# Reading a minibinder interface on a DUF309 protein

The target was a DUF309 domain-containing protein from Planktomarina, and the sequence used may represent just one domain of it.

Target sequence: MSEEVRDVPEHAYVPGQTPRHAEGRFEYLTATVHQGMSSAQLTQSEAFRTGLVYLRRGYFWEAHELFEPVWMALQAGSDDRRLVQALIQLANAQLKLKMQRPKAAKRLCNMVRGLLATLTGTRVMGLELSQIRSQLEAVEGDVNDAL

Starting minibinder, 94 residues long: MREEVEAVRRETRRIREELAGDPNADLDRLEREARALAREARGYVRQLEGFLMKYFEEISDAVFNETLRMIYLLLDSISRLYNVLYLIDERRRQ

Computed backbone of the complex, before any changes:
Amino acid sequence: MSEEVRDVPEHAYVPGQTPRHAEGRFEYLTATVHQGMSSAQLTQSEAFRTGLVYLRRGYFWEAHELFEPVWMALQAGSDDRRLVQALIQLANAQLKLKMQRPKAAKRLCNMVRGLLATLTGTRVMGLELSQIRSQLEAVEGDVNDAL
Amino acid sequence: MREEVEAVRRETRRIREELAGDPNADLDRLEREARALAREARGYVRQLEGFLMKYFEEISDAVFNETLRMIYLLLDSISRLYNVLYLIDERRRQ
């Protein structure tokens, strides 16, 4: 039996709807990212891996928090950095949907689409790009239904 | 806020170039400056994110895109400042 569940917070933070998390709540995860880490090390970091779990489980604000230090540690101009930015904005688009702000979500989806269009190959940071594009397509459908 | 973003970018570049260009650079001063500038830049990010959160329905696509562009320019500067701190730490170990 595969266990993907890491430390899952008691609730997803949705601004205006649920309480903020305590300051430093995710520091033990973000601290797994350091300057000087390779892309391979960042891919295996607890911040990145847990960020993916949170993105899948609907913890969108939290996924953004975990992905941000990963993004910052990746090299400017790299495909890896563009992918992580796309994941951040995909999380943000879904957060805006939960906040009942589909116009903002649409803007963010357009940004994700633009970022993904710059990527070459089939995999980046261990992720199948076709799967990420399918996830974006599903979110775009939800956005259009809510508009 | 555009002027503040440009000032952060200029100061980030100055700090990086001073560290790279002077083997006798004052590492304690550069460390203090890098940390202070990163804190300042984080403050601007919070302000811009707050602006988006409050006004996203009222603003045009152009304002939205420009605001997000500024956020990512600030985050890139913060990343470069953290790399300065990393390089200072390495130099101290030599």

The site on the target was mostly helical. At one end lay Trp71 and Met72, with Glu68, Arg81 and a loop carrying Gln35 around them. The surface continued past Gln85 and Gln89 to Leu108 and Met111, beside a basic region containing Lys96, Arg101 and Arg107. The binder met this site with its second and third helices and the loop between them.

No experiments were involved: all structures and effects on binding were predicted by computation. At each step, a script made a mutation in the best design so far, called the template, and the variant was compared with that template.

## 1. Glutamate 49 to arginine

Predicted affinity rose when glutamate 49, in the binder's second helix, was changed to arginine. The glutamate had sat close to the target's Glu68, placing negative charges side by side, whereas Arg49 formed a salt bridge with it. Exchanging repulsion for attraction probably explained the gain. Elsewhere, binder Glu57 gained a hydrogen bond to the backbone of target Ala104. This variant became the template.

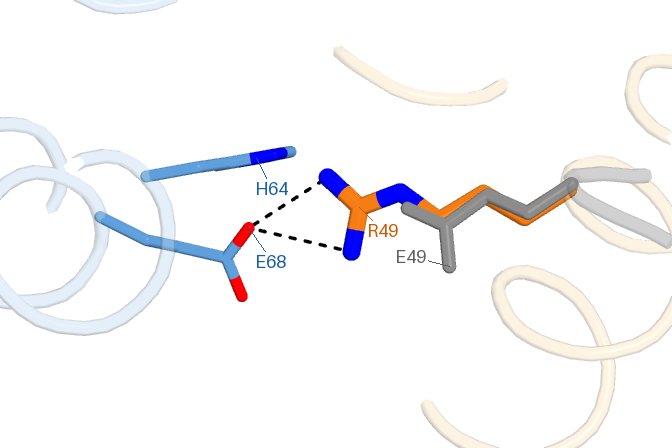
Glutamate 49 to arginine, with the old side chain in gray, the new one in orange, and target His64 and Glu68 in blue. Only one of the repeated predictions is pictured each time, with dashes for its possible hydrogen bonds; only those that persist from model to model count as bonds in the text.

## 2. Leucine 75 to phenylalanine

Changing leucine 75 to phenylalanine, in the third helix, was predicted to destabilize the complex severely. Leucine had rested against target Glu68 and Trp71. The ring kept those contacts and also reached target Met72, but the binder's Ile78 and Tyr82 lost their packing against that methionine. The larger side chain seemed to gain its contact at its neighbours' expense. Leu75 stayed.

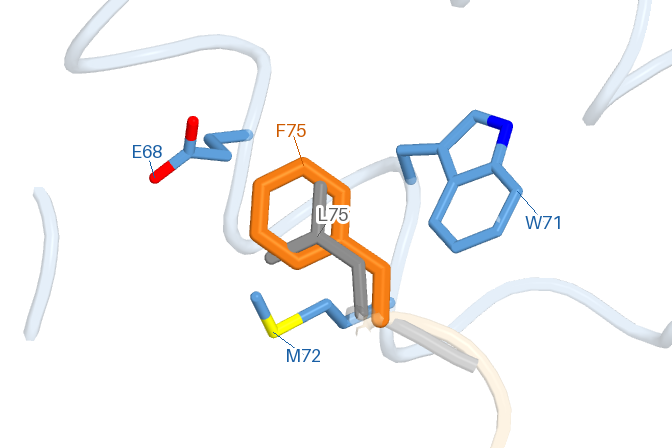
Leucine 75 to phenylalanine, beside target Glu68, Trp71 and Met72.

## 3. Leucine 75 to aspartate

With the same leucine mutated to aspartate, predicted affinity fell sharply. The variant could not be placed reliably on the target, so its contacts were unknown. In the template's arrangement, a carboxylate here would have faced the target's Trp71 ring and acidic Glu68, a plausible mismatch. Together with step 2, this suggested a need for a nonpolar side chain of moderate size, and the template kept its leucine.

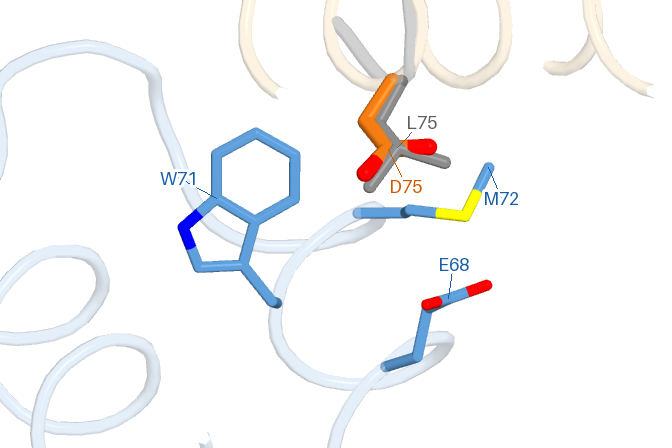
Leucine 75 to aspartate, overlaid on the template's pose, with target Glu68, Trp71 and Met72.

## 4. Phenylalanine 64 to aspartate

A large fall in predicted affinity followed the mutation of phenylalanine 64 to aspartate, early in the third helix. The ring had lain against target Arg107, Leu108 and Met111. Aspartate formed a salt bridge with Arg107 but gave up the leucine and methionine, and the backbone of binder Ile59 lost its hydrogen bond to Arg107. The new charge pair apparently could not repay those losses, and the mutation was dropped.

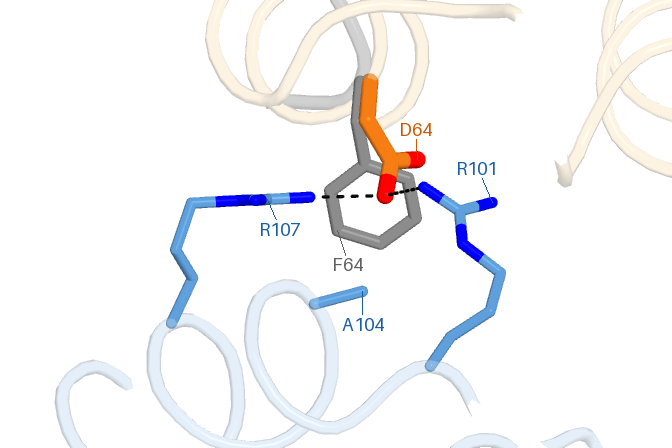
Phenylalanine 64 to aspartate, with the template overlaid on the new pose near target Arg101, Ala104 and Arg107.

## 5. Serine 79 to leucine

Mutating serine 79 to leucine, farther along the third helix, was predicted to destabilize the complex greatly. Serine had nestled against target Met72 and hydrogen bonded to its backbone. Leucine, which has no hydroxyl, touched target Val33, Gln35, Pro69, Met72 and Ala73, but the binder shifted, and its Met53 and Phe56 lost backbone hydrogen bonds to target Arg101 and Arg107, respectively. Extra bulk at a close approach probably disturbed the fit far away. Ser79 was retained.

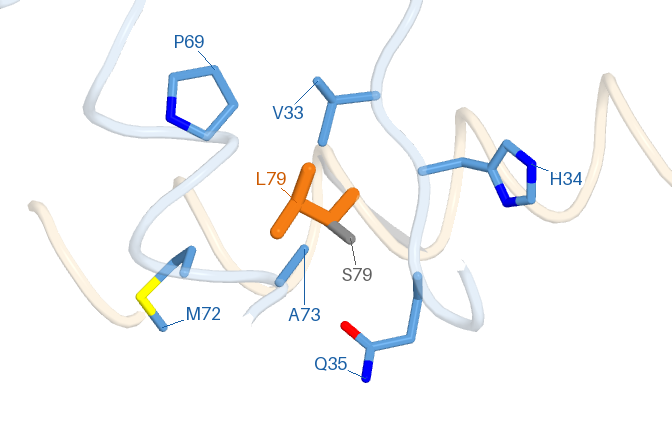
Serine 79 to leucine, with the template overlaid on the new pose near target Val33, Gln35, Pro69, Met72 and Ala73.

## 6. Tyrosine 82 to serine

Predicted affinity fell steeply when tyrosine 82, in the third helix, became serine. The tyrosine had packed against target Gln35 and Met72, while the short serine made no lasting contact, and the binder again moved. The ring may have helped to seat this end of the helix, so it was a costly group to remove. The template was unchanged.

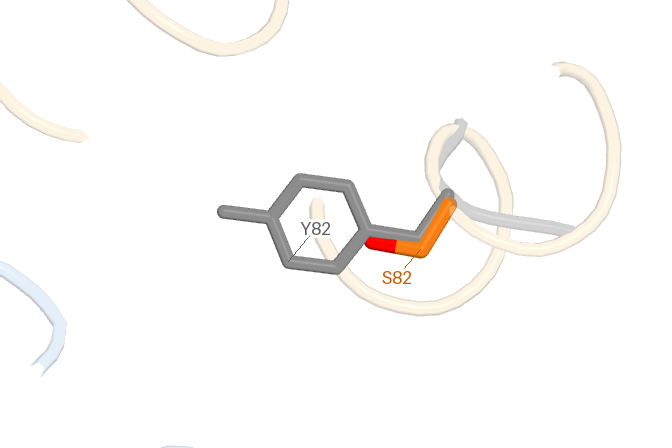
Tyrosine 82 to serine, with the template overlaid on the new pose and no target residue near enough to be drawn.

## 7. Tyrosine 72 to glutamine

The mutation of tyrosine 72 to glutamine, midway along the third helix, was predicted to be strongly destabilizing. Tyrosine had packed against target Trp71 and Gln85 and hydrogen bonded to Gln89. No dependable bound arrangement emerged for the variant, leaving no new contacts to inspect. Glutamine can form hydrogen bonds but lacks a broad ring, so lost packing was a reasonable suspect. The variant was set aside.

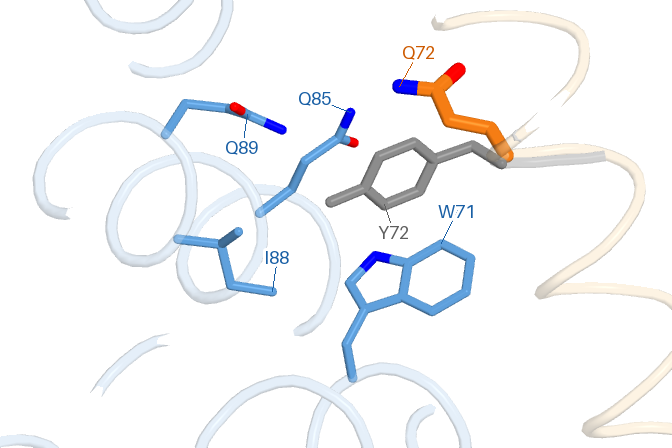
Tyrosine 72 to glutamine, overlaid on the template's pose, with target Trp71, Gln85, Ile88 and Gln89.

## 8. Tyrosine 72 to leucine

When tyrosine 72 was changed to leucine, predicted affinity fell far below the template's. Leucine still met target Trp71 but no longer engaged Gln85 or Gln89, and binder Phe64 lost contact with target Met111. Hydrophobic character alone therefore seemed insufficient here, with reach and shape also mattering. This mutation was not carried forward.

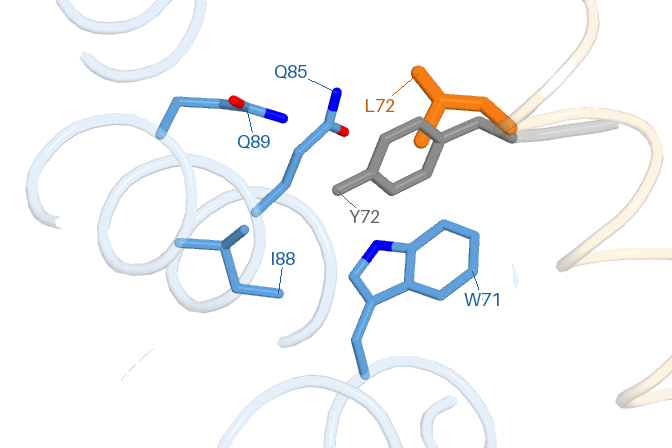
Tyrosine 72 to leucine, beside target Trp71, Gln85, Ile88 and Gln89.

## 9. Arginine 80 to alanine

Changing arginine 80 to alanine, in the third helix, left predicted affinity about level. The arginine had only grazed target Ala76, and alanine made no persistent contact. Small rearrangements elsewhere, including a hydrogen bond from binder Ser79 to target Arg81, brought no net benefit. The position appeared peripheral, and the template kept Arg80.

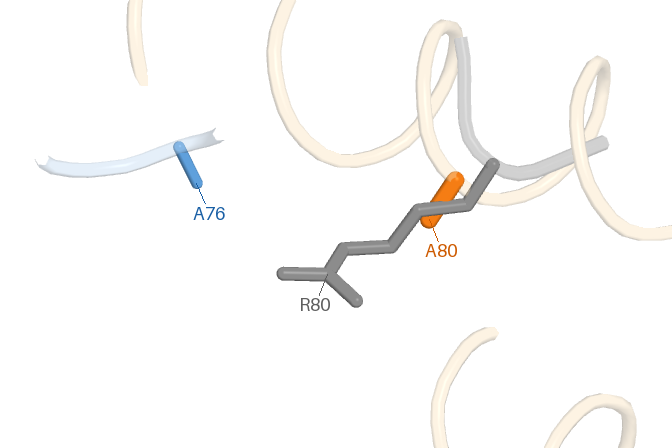
Arginine 80 to alanine, near target Ala76.

## 10. Aspartate 76 to valine

Mutating aspartate 76 to valine, also in the third helix, was predicted to destabilize the complex severely. Aspartate had formed a salt bridge with target Arg81, whereas the valine variant had no trustworthy placement. A branched, nonpolar side chain would have left that arginine without its charged partner, which may account for the loss. Asp76 remained.

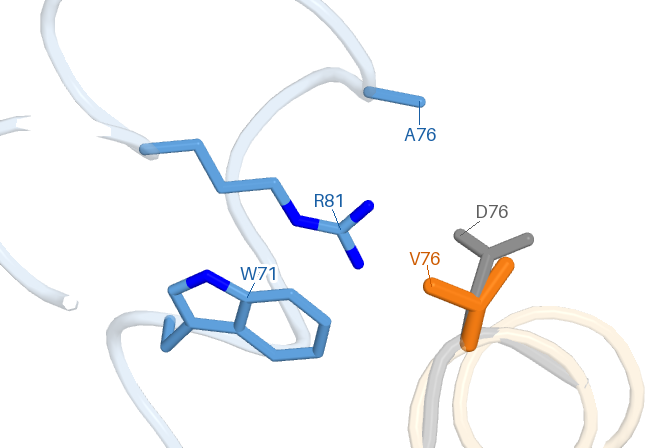
Aspartate 76 to valine, overlaid on the template's pose, with target Trp71, Ala76 and Arg81.

## 11. Serine 60 to threonine

Predicted affinity fell when serine 60, in the loop between the second and third helices, was changed to threonine. Both side chains merely brushed target Arg107, so the contacts did not explain the result. The serine was kept.

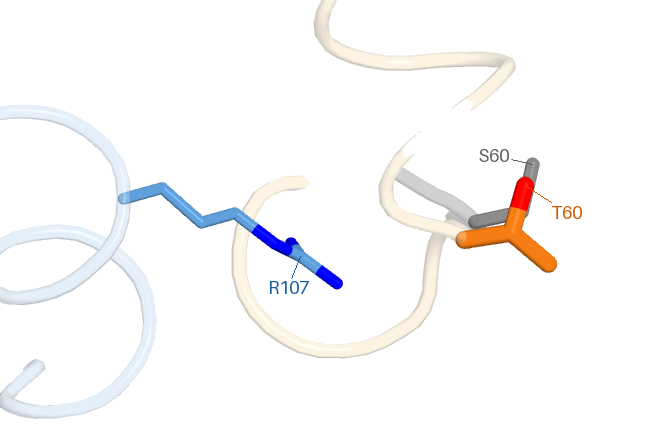
Serine 60 to threonine, near target Arg107.

## 12. Tyrosine 72 to tryptophan

The mutation of tyrosine 72 to tryptophan was predicted to stabilize the complex. Tryptophan preserved the packing against target Trp71 and Gln85, added Ile88, and lay against Gln89 in place of the earlier hydrogen bond. Nearby, binder Leu75 traded its contact with target Glu68 for one with Met72.

Taken with the glutamine and leucine variants, this suggested that a broad aromatic surface mattered more here than the tyrosine's hydrogen bond. A position that is sensitive to mutation can still have room to improve. Trp72 joined Arg49 in the template.

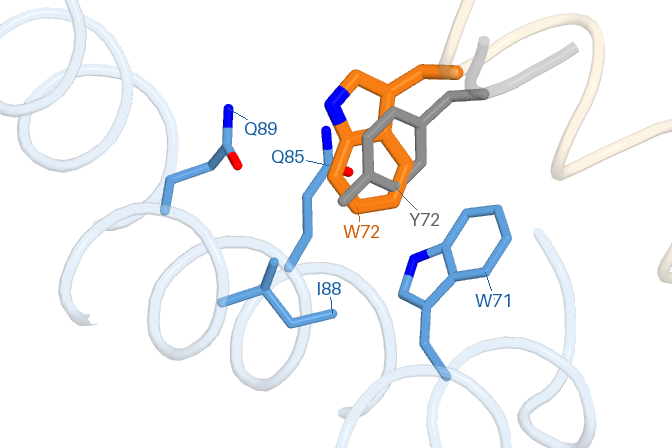
Tyrosine 72 to tryptophan, beside target Trp71, Gln85, Ile88 and Gln89.

## 13. Phenylalanine 56 to aspartate

With phenylalanine 56 changed to aspartate, near the end of the second helix, predicted affinity rose. Phenylalanine had packed against target Arg101 and Ala104, with a backbone hydrogen bond to Arg107. Aspartate kept these interactions and added salt bridges to target Lys96 and Arg101, while binder Glu57 gained packing and a hydrogen bond with target Lys103.

The same substitution had fared very differently at position 64. There it sacrificed nonpolar contacts, whereas here the basic surroundings probably suited a carboxylate better than a ring. Asp56 entered the template.

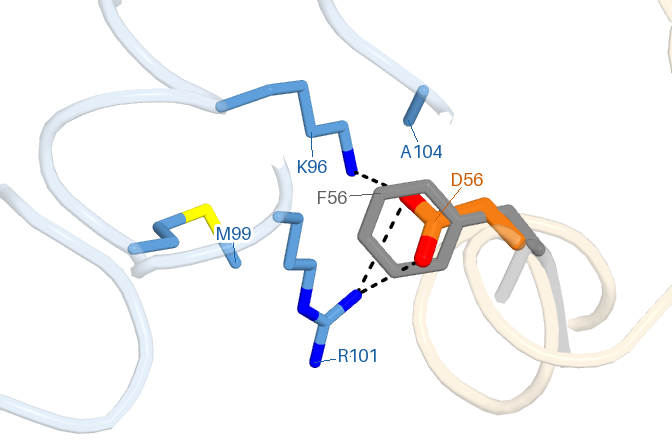
Phenylalanine 56 to aspartate, among target Lys96, Met99, Arg101 and Ala104.

## 14. Leucine 68 to tyrosine

Predicted affinity was essentially unchanged by mutating leucine 68 to tyrosine in the third helix. Leucine had touched target Met111, and tyrosine extended to Gln89 and Leu108 as well. However, binder Trp72 lost its packing against Met111, as did binder Asp56 against target Arg101. The gains and losses may have cancelled, and Leu68 stayed.

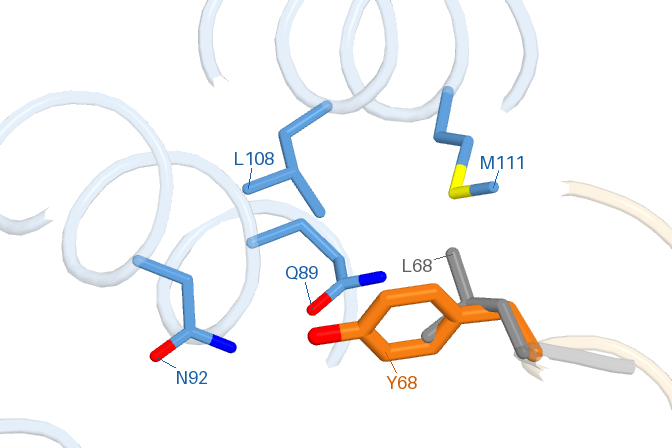
Leucine 68 to tyrosine, among target Gln89, Asn92, Leu108 and Met111.

## 15. Arginine 42 to methionine

Changing arginine 42 to methionine, in the second helix, made little difference to predicted affinity. Arg42 had formed a salt bridge with target Glu68 in the starting design, but in this template it only skimmed Glu68 and Met72. Methionine made light contact with Met72 alone. With binder Arg49 now paired with Glu68, there was probably little to lose. The template kept Arg42.

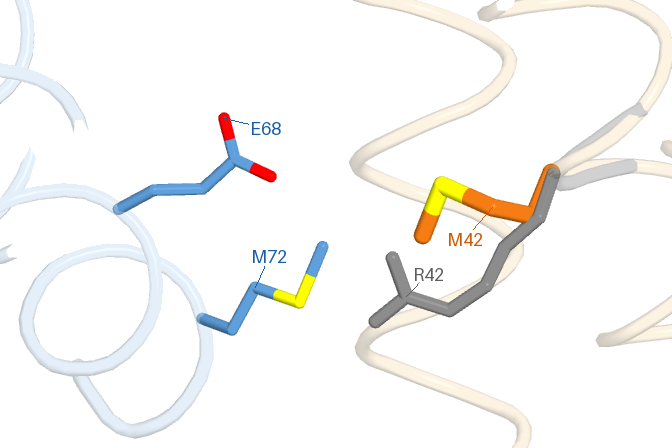
Arginine 42 to methionine, near target Glu68 and Met72.

## The resulting design

The best design combined glutamate 49 to arginine, tyrosine 72 to tryptophan and phenylalanine 56 to aspartate. Its predicted affinity was far above that of the start, and its interface was modelled with confidence.

Final sequence: MREEVEAVRRETRRIREELAGDPNADLDRLEREARALAREARGYVRQLRGFLMKYDEEISDAVFNETLRMIWLLLDSISRLYNVLYLIDERRRQ

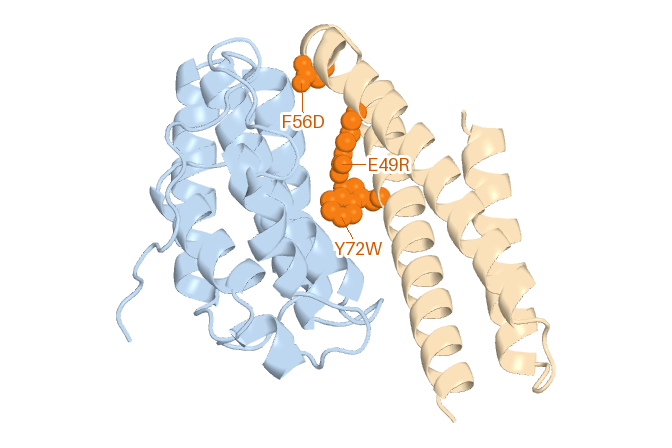
The whole final complex, with the target in pale blue, the binder in pale orange, and the side chains that differ from the start as orange spheres.

## What this target wanted from a binder

The predictions favored binder charges that complemented their surroundings: a positive side chain at 49 facing target Glu68, and carboxylates at 56, facing Lys96 and Arg101, and at 76, facing Arg81. Along the binder's third helix, they favored a nonpolar ring at 64, a large aromatic at 72, a medium-sized aliphatic side chain at 75, a small hydrogen bond donor at 79 and a ring at 82. Binder positions 42, 68 and 80 tolerated the one alternative tried at each.

The predictions argued against an acid near target Glu68, extra bulk at binder positions 75 and 79, smaller nonaromatic replacements at 64, 72 and 82, valine at 76 and threonine at 60. Added contacts tended to raise predicted affinity when they suited the local chemistry and left the rest of the interface largely in place.